User: The target is a 4-hydroxybenzoyl-CoA thioesterase/acyl-CoA thioester hydrolase from an unclassified Candidatus Kentron, and the binder is a nanobody.

Target sequence: MNASNGDFALRVRVYREDTDDLGVVYYANYLKFMGRARAEWLRSLGFDQVMWMREERVTFVIRKIAVDFLRPARLEDMVTVGTRLQNFGQASLDFEQKVSSMTGELLCRADVKIACVNADTLAPRRIPQDLITRLTV

Starting design: EVQLVESGGGLVQTGDSLRLSCAASGSASNFSGPAWFRQAPGKQRELVARVYSNGDKDYADFAKVRFTISRDTAKQTVYLQMSSLRPEDTAVYYCAVWYNFEWYWGQGTQVTVSS

In silico complex, binder last:
Amino acid sequence: MNASNGDFALRVRVYREDTDDLGVVYYANYLKFMGRARAEWLRSLGFDQVMWMREERVTFVIRKIAVDFLRPARLEDMVTVGTRLQNFGQASLDFEQKVSSMTGELLCRADVKIACVNADTLAPRRIPQDLITRLTV
Amino acid sequence: EVQLVESGGGLVQTGDSLRLSCAASGSASNFSGPAWFRQAPGKQRELVARVYSNGDKDYADFAKVRFTISRDTAKQTVYLQMSSLRPEDTAVYYCAVWYNFEWYWGQGTQVTVSS
Repeated sequence: MNASNGDFALRVRVYREDTDDLGVVYYANYLKFMGRARAEWLRSLGFDQVMWMREERVTFVIRKIAVDFLRPARLEDMVTVGTRLQNFGQASLDFEQKVSSMTGELLCRADVKIACVNADTLAPRRIPQDLITRLTV
Repeated sequence: EVQLVESGGGLVQTGDSLRLSCAASGSASNFSGPAWFRQAPGKQRELVARVYSNGDKDYADFAKVRFTISRDTAKQTVYLQMSSLRPEDTAVYYCAVWYNFEWYWGQGTQVTVSS
């Protein structure tokens, strides 16, 4: 079995819009980088978020996030946003995410829980079986 | 655990081309972001080229024109095609993978470029 136990690495360049007056990434923008990385992780598994939202009213929302800000990322840095699935339930996915420098120095880390919900009611619903199947191999 | 085995190094002359290969096995088949690094005598290990999970690539400035990183996911193999080699490219070349938020390294393969 060759299940995906590794992390997913996304390349992100820090642009001026991501930074404050000191040229370092404004703390909230790390969450945007991490959100983008989770979206790309889902895409890599073949999960079409737009189709599921449109046709089944399925979406994911952040339920909990805990972030450690350790070292700054700066304007023009190229950082790696890593995403690793730690665990999942019927309606939730738990991630560890890290933002690292090109050489692997840790800049920011987070534990992130997202919940699968009905987009109209925000009530929990079961994660689509297609996605579960791809996670359990 | 991650196992990486480099091959393809050797002694070549200035201007030659050389293709390095890296076979990945074990947990490495689930790794993200393969890369090549190199370390010349007396110098620090430096990135040559890297592939990210979405297919994006980075190259060091010295490699952008002359080197190409590629990946054959079916064979779990990473390649570095080097062309127009120069004596300053002489180094031990390391295959590396990004796994569990860390770099894991192969044993290295020597490339020596003579004048």

How does the nanobody sit on the target?

Expert: Its CDR2 lies along the target strand from F8 to R11 and also reaches target T80 and M102. CDR1 and CDR3 meet the loop around target D7, while binder F101 extends across target G82, R84, E96 and K98. Numbering is sequential along each chain and follows no antibody scheme. All structures and outcomes here are computed predictions, not laboratory measurements.

User: What does G33V+D56E do to the binder?

Expert: Binder G33 in CDR1 has no steady target contact, and D56 in CDR2 rests against target R11. The variant ranks far worse than the start, with no reliable binding pose. Valine may restrict a backbone that needs glycine's freedom, but the edits are not separated here.

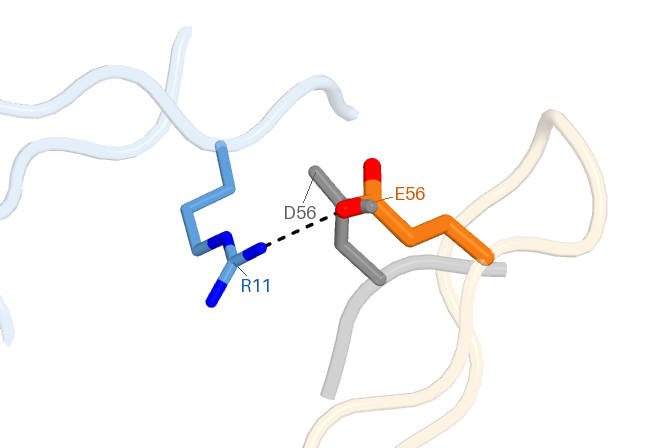
Binder D56E beside target R11, with the old side chain gray, the new one orange and the target blue. The close-ups each come from a single predicted structure, whose polar contacts are dashed; the description keeps to bonds found in a majority of the models.

User: What about S29G+N30P?

Expert: In CDR1, binder S29 grazes target N2, and N30 lies against it. The pair is predicted to be harmless but no help, so the starting design stays. G29 has no steady partner and P30 only brushes target N5. Binder D58 and Y99 also lose target M102 and G6, respectively, suggesting that these contacts are dispensable.

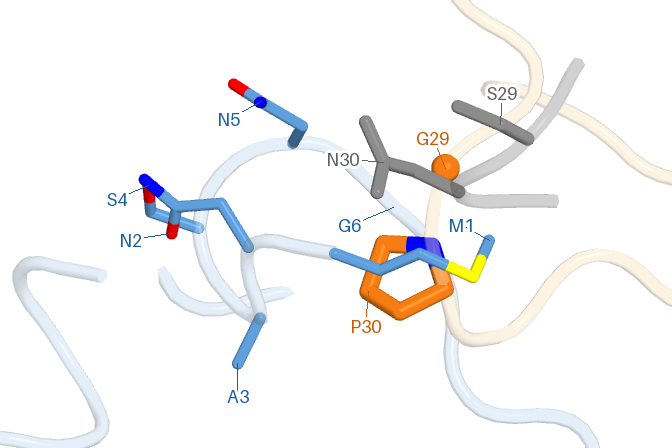
Binder S29G+N30P with target residues M1 through G6.

User: And S53E+Y99R?

Expert: Binder S53 sits against target F8 and A9, hydrogen bonding to the A9 backbone, while Y99 in CDR3 touches target G6. Predicted affinity decreases sharply, and the nanobody's placement becomes uncertain. Glutamate may be too long for a spot where two backbones meet, though Y99R could contribute.

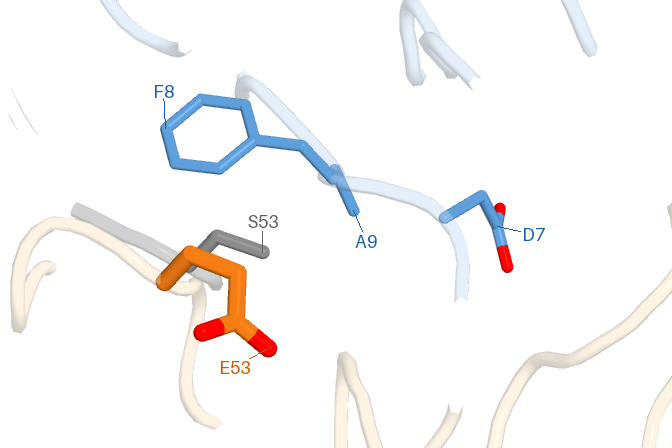
Binder S53E overlaid on the earlier pose, near target D7, F8 and A9.

User: How does S32L+R50L fare?

Expert: Binder S32 in CDR1 hydrogen bonds to the backbone of target D7. R50 in CDR2 lies against target T80 and hydrogen bonds to it. The modelled interface deteriorates badly, leaving no dependable pose. Leucine side chains cannot form hydrogen bonds, so either loss might be responsible.

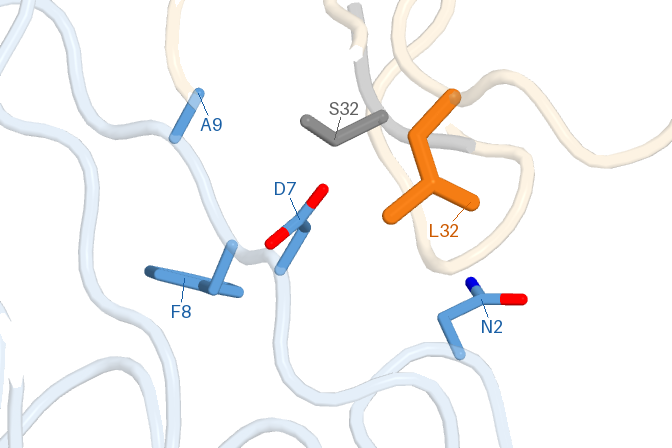
Binder S32L with target N2, D7, F8 and A9.

User: What happens with S53N+N54G?

Expert: Binder S53 pairs with the backbone of target A9, and its neighbour N54 touches target L10. Together the edits are predicted to be very harmful, and no clear pose emerges. A larger side chain next to a flexible glycine may disturb the strand pairing.

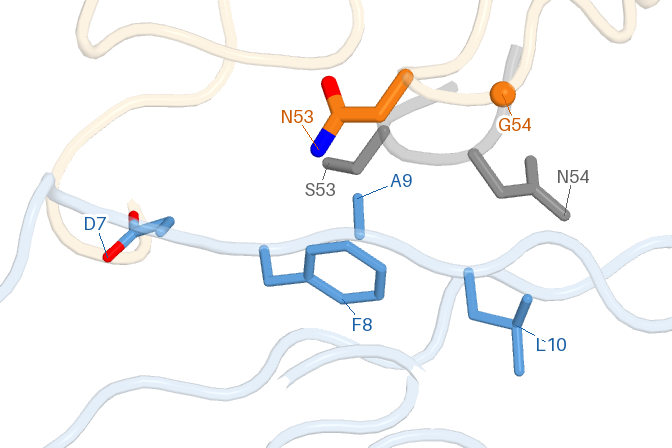
Binder S53N+N54G alongside target D7 through L10.

User: What does S32D+K57P give?

Expert: Binder S32 bonds to the target D7 backbone, whereas K57 in CDR2 only skims target R11. This variant ranks far worse and cannot be placed reliably. Aspartate could be repelled by the acidic D7, and proline could distort the CDR2 backbone.

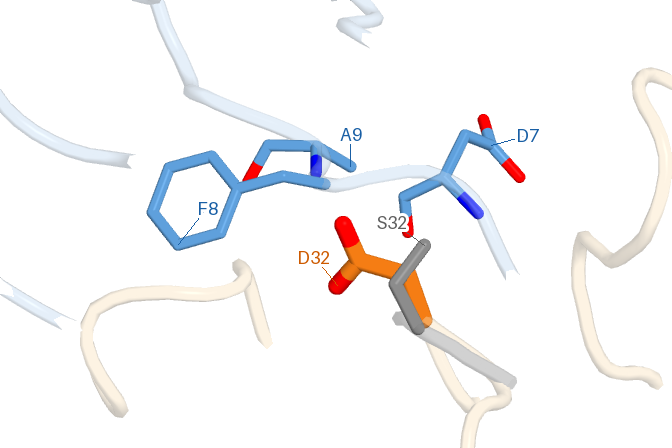
Binder S32D superimposed on the earlier pose, beside target D7, F8 and A9.

User: And S32L alone?

Expert: This replaces just the binder serine that bonds to target D7. Predicted affinity decreases steeply, with no trustworthy pose. S32L is therefore damaging even without R50L, probably because the site needs a small hydrogen bond donor.

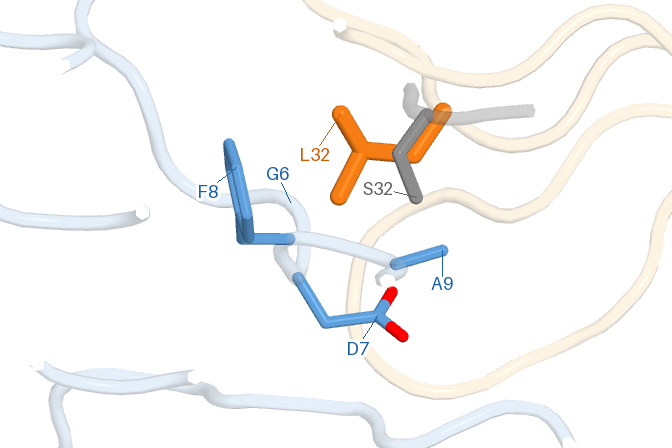
Binder S32L laid onto the earlier pose, with target G6 through A9.

User: What about S32F+Y52L?

Expert: Binder S32 holds the target D7 backbone, and Y52 in CDR2 spreads over target A9, L10, R11 and T80. The modelled interface deteriorates severely, and the new contacts are uncertain. Phenylalanine may crowd the serine's site, while leucine may cover less of the strand than tyrosine.

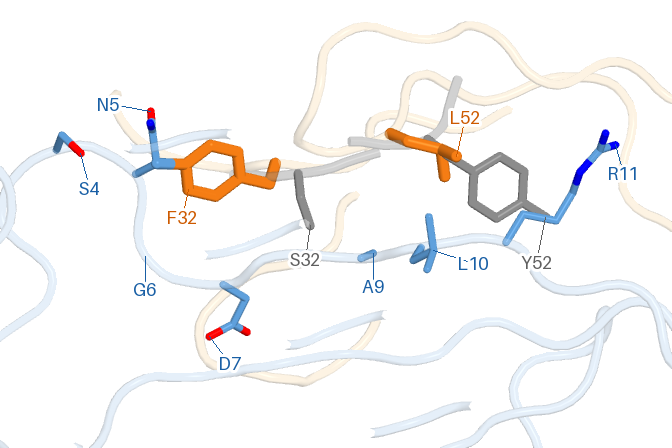
Binder S32F+Y52L with target S4 through D7 and A9 through R11.

User: How does S29N compare?

Expert: Binder S29 makes only glancing contact with target N2. The variant ranks about the same, so the start remains the best design so far. N29 finds no steady partner, and binder F101 loses its contact with target D7. Tolerance of both glycine and asparagine suggests that position 29 contributes little.

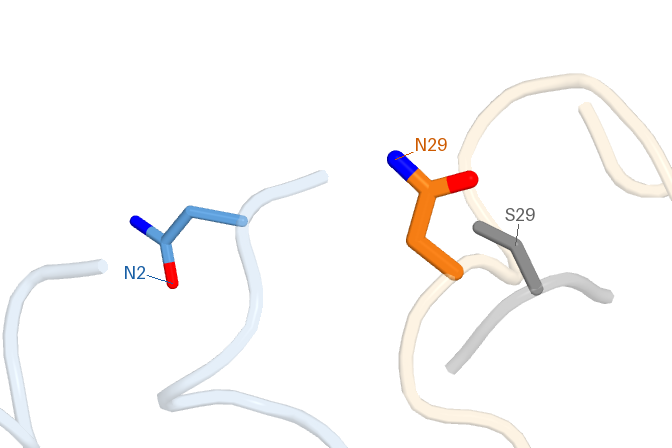
Binder S29N near target N2.

User: What does R50G do?

Expert: Binder R50 presses against target T80 and hydrogen bonds to it. Removing that side chain is predicted to be very harmful, and the pose is left unresolved. Glycine presumably lacks both the reach and the polar tip needed here.

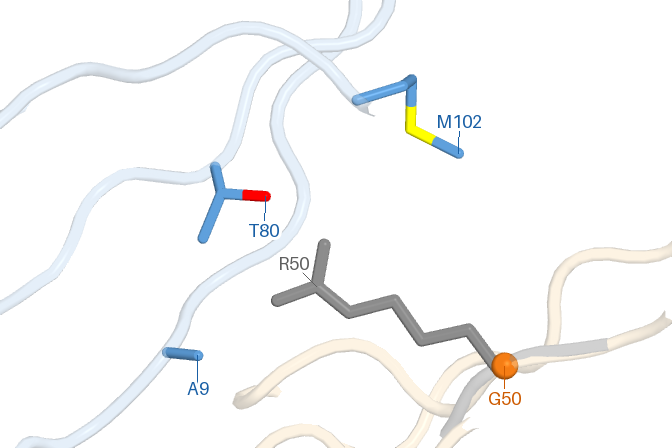
Binder R50G placed on the earlier pose, with target A9, T80 and M102.

User: And N100L?

Expert: Binder N100 in CDR3 hydrogen bonds to target D7 through its own backbone. Predicted affinity increases, making this the best design so far. L100 keeps that bond and adds contact with target G6. Elsewhere, binder framework residue L47 meets target M102, binder W103 hydrogen bonds to the M102 backbone, and binder D58 trades M102 for target M78. Binder Y52 loses target T80, and binder N54 loses target L10.

A backbone bond does not require asparagine, so the side chain can change without breaking it. Leucine probably helps by adding nonpolar contact and letting the nanobody settle differently around target M102.

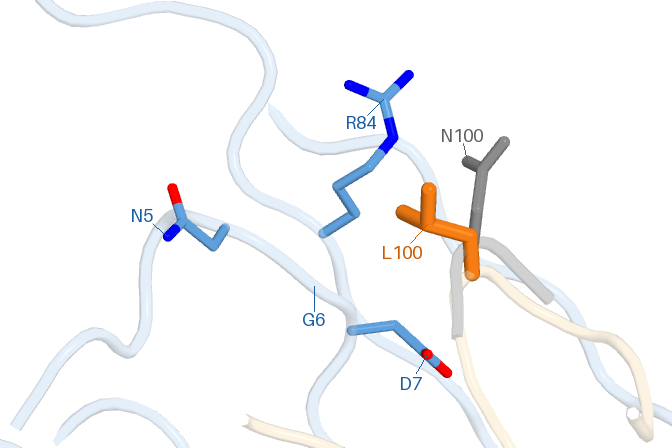
Binder N100L with target N5, G6, D7 and R84.

User: With N100L carried forward, what does S32L do?

Expert: Binder S32 still bonds to the target D7 backbone. The variant ranks far worse than the best design so far and has no convincing pose. The contacts gained with N100L apparently cannot make up for losing this serine.

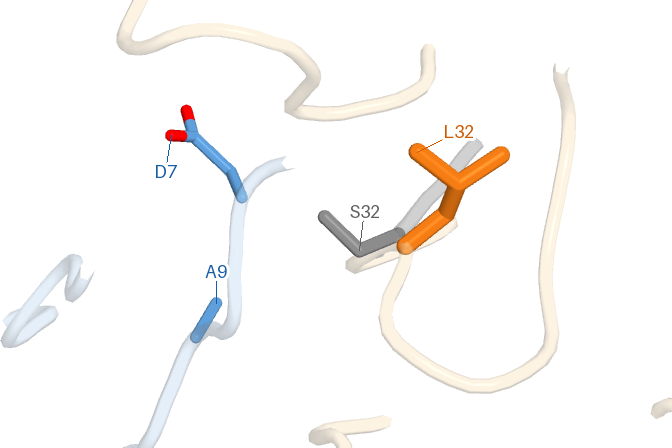
Binder S32L beside target D7 and A9.

User: What about D56E+K57M on the N100L design?

Expert: Binder D56 rests against target R11, which K57 only brushes. The modelled interface improves, and both edits join N100L in the best design so far. E56 still rests on R11, M57 still brushes it, and binder Y99 gains contact with target N5.

These contacts do not clearly explain the gain. A longer acidic side chain or the removal of a positive charge could suit R11, but neither edit can be credited alone. The result also hints that G33V was the problem in G33V+D56E, although the backgrounds differ.

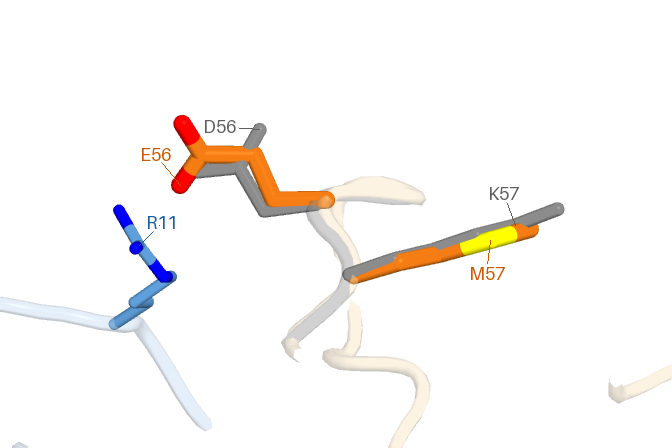
Binder D56E+K57M next to target R11.

User: Building on that, how does R50H fare?

Expert: Binder R50 retains its contact and hydrogen bond with target T80. With histidine, predicted affinity decreases greatly and no pose is well supported. Histidine can form hydrogen bonds, but is probably too short to stand in for arginine.

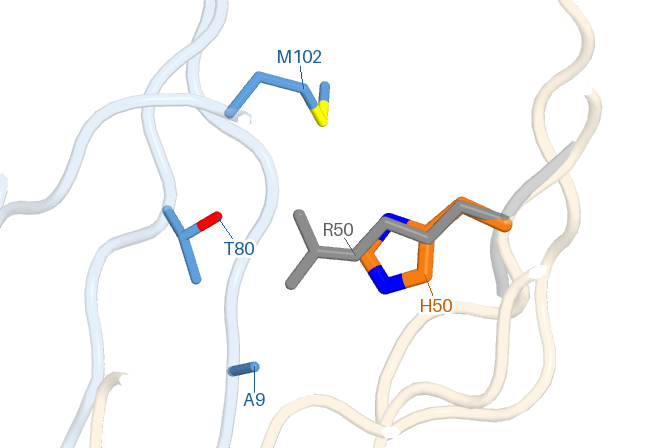
Binder R50H overlaid on the earlier pose, near target A9, T80 and M102.

User: And S53D+Y99S?

Expert: Binder S53 lies against target F8 and A9, and Y99 now touches target N5 and G6. The pair is predicted to be strongly harmful, leaving the placement in doubt. Aspartate may sit poorly against the strand's backbone, and serine may cover too little of the loop.

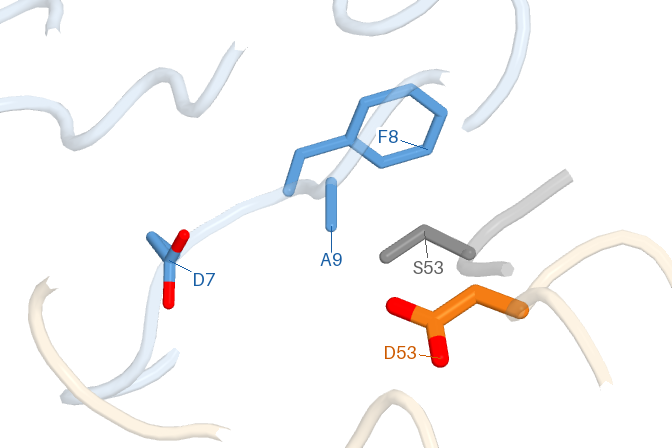
Binder S53D set onto the earlier pose, with target D7, F8 and A9.

User: What comes of S27Y+R50W?

Expert: Binder S27 in CDR1 scarcely reaches target N5, while R50 bonds to target T80. The variant ranks far worse, without a settled pose. Given the other edits at position 50, tryptophan is the likelier cause, perhaps because a rigid ring cannot mimic a flexible, charged chain. An effect of S27Y remains possible.

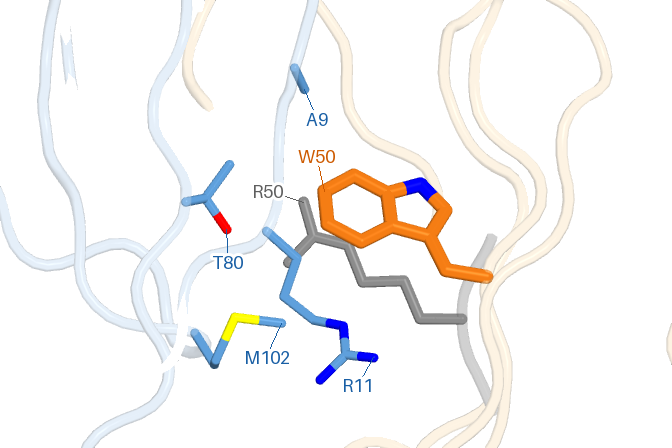
Binder R50W among target A9, R11, T80 and M102.

User: What does Y52Q do?

Expert: Binder Y52 now lies against target L10 and R11. The modelled interface deteriorates greatly, and no firm pose remains. Glutamine is polar but has no ring, which suggests that tyrosine's broad, flat surface matters along this strand.

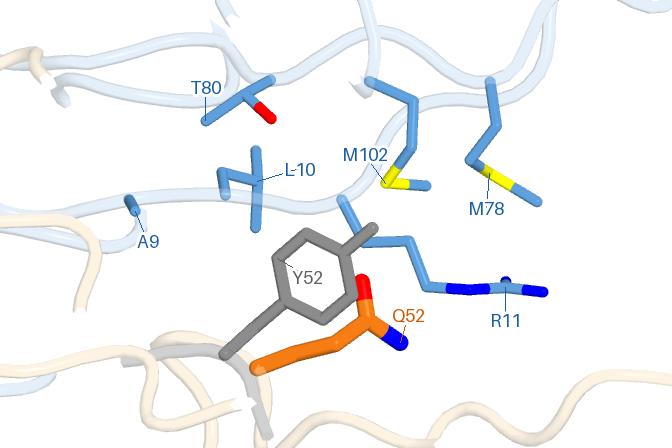
Binder Y52Q laid onto the earlier pose, with target A9 through R11, M78, T80 and M102.

User: How about D58Q+W98R?

Expert: Binder D58 forms a salt bridge with target R11 and touches target M78. In this design, binder W98 in CDR3 hydrogen bonds to target D7 and lies against target T80, S100 and G104. Predicted affinity decreases sharply, with no reliable placement. Glutamine gives up the charge pairing and arginine gives up a large aromatic surface, so either could explain the loss.

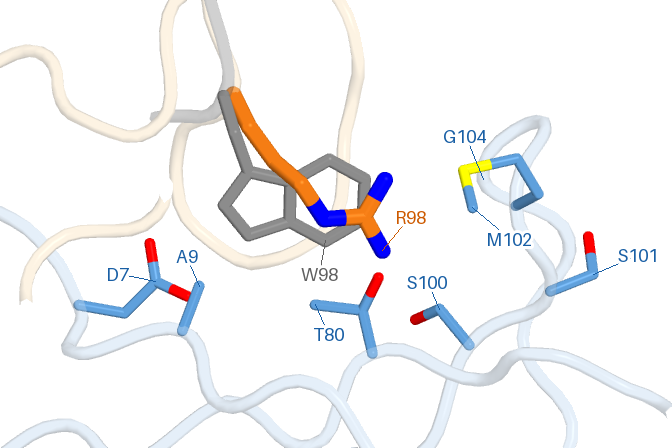
Binder W98R superimposed on the earlier pose, near target D7, A9, T80, S100, M102 and G104.

User: Which design is best overall?

Expert: The one carrying D56E+K57M+N100L. It ranks far better than the start, though its interface is predicted with only moderate confidence.

Final design: EVQLVESGGGLVQTGDSLRLSCAASGSASNFSGPAWFRQAPGKQRELVARVYSNGEMDYADFAKVRFTISRDTAKQTVYLQMSSLRPEDTAVYYCAVWYLFEWYWGQGTQVTVSS

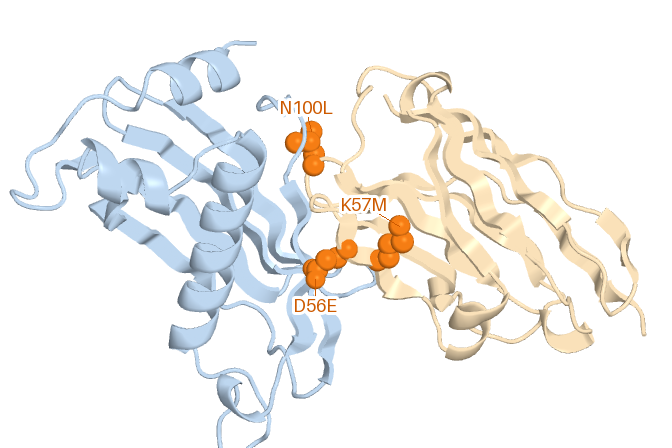
The whole final complex, with the target pale blue, the binder pale orange and the side chains that differ from the start as orange spheres.

User: What does this target want from a binder?

Expert: The predictions favor small polar residues against the target's backbone, with binder S32 at target D7 and binder S53 at target A9. They also favor a long arginine at binder position 50 to reach target T80, and an aromatic tyrosine at 52 over target L10 and R11. Single edits support S32, R50 and Y52, while the case for S53 rests on paired edits. So does the case for an acidic D58 facing target R11 and an aromatic W98 near target T80. Binder F101 makes broad contact, but no variant tests it.

The modelled gains come from around this core: leucine at binder position 100 beside target G6, and glutamate at 56 together with methionine at 57 beside target R11. Edits at binder positions 29 and 30 make little difference. The predictions argue against bulk at 32, against replacing R50 and against removing the ring at 52. Less certainly, they disfavor valine at 33, an acid at 32, and larger or acidic side chains at 53.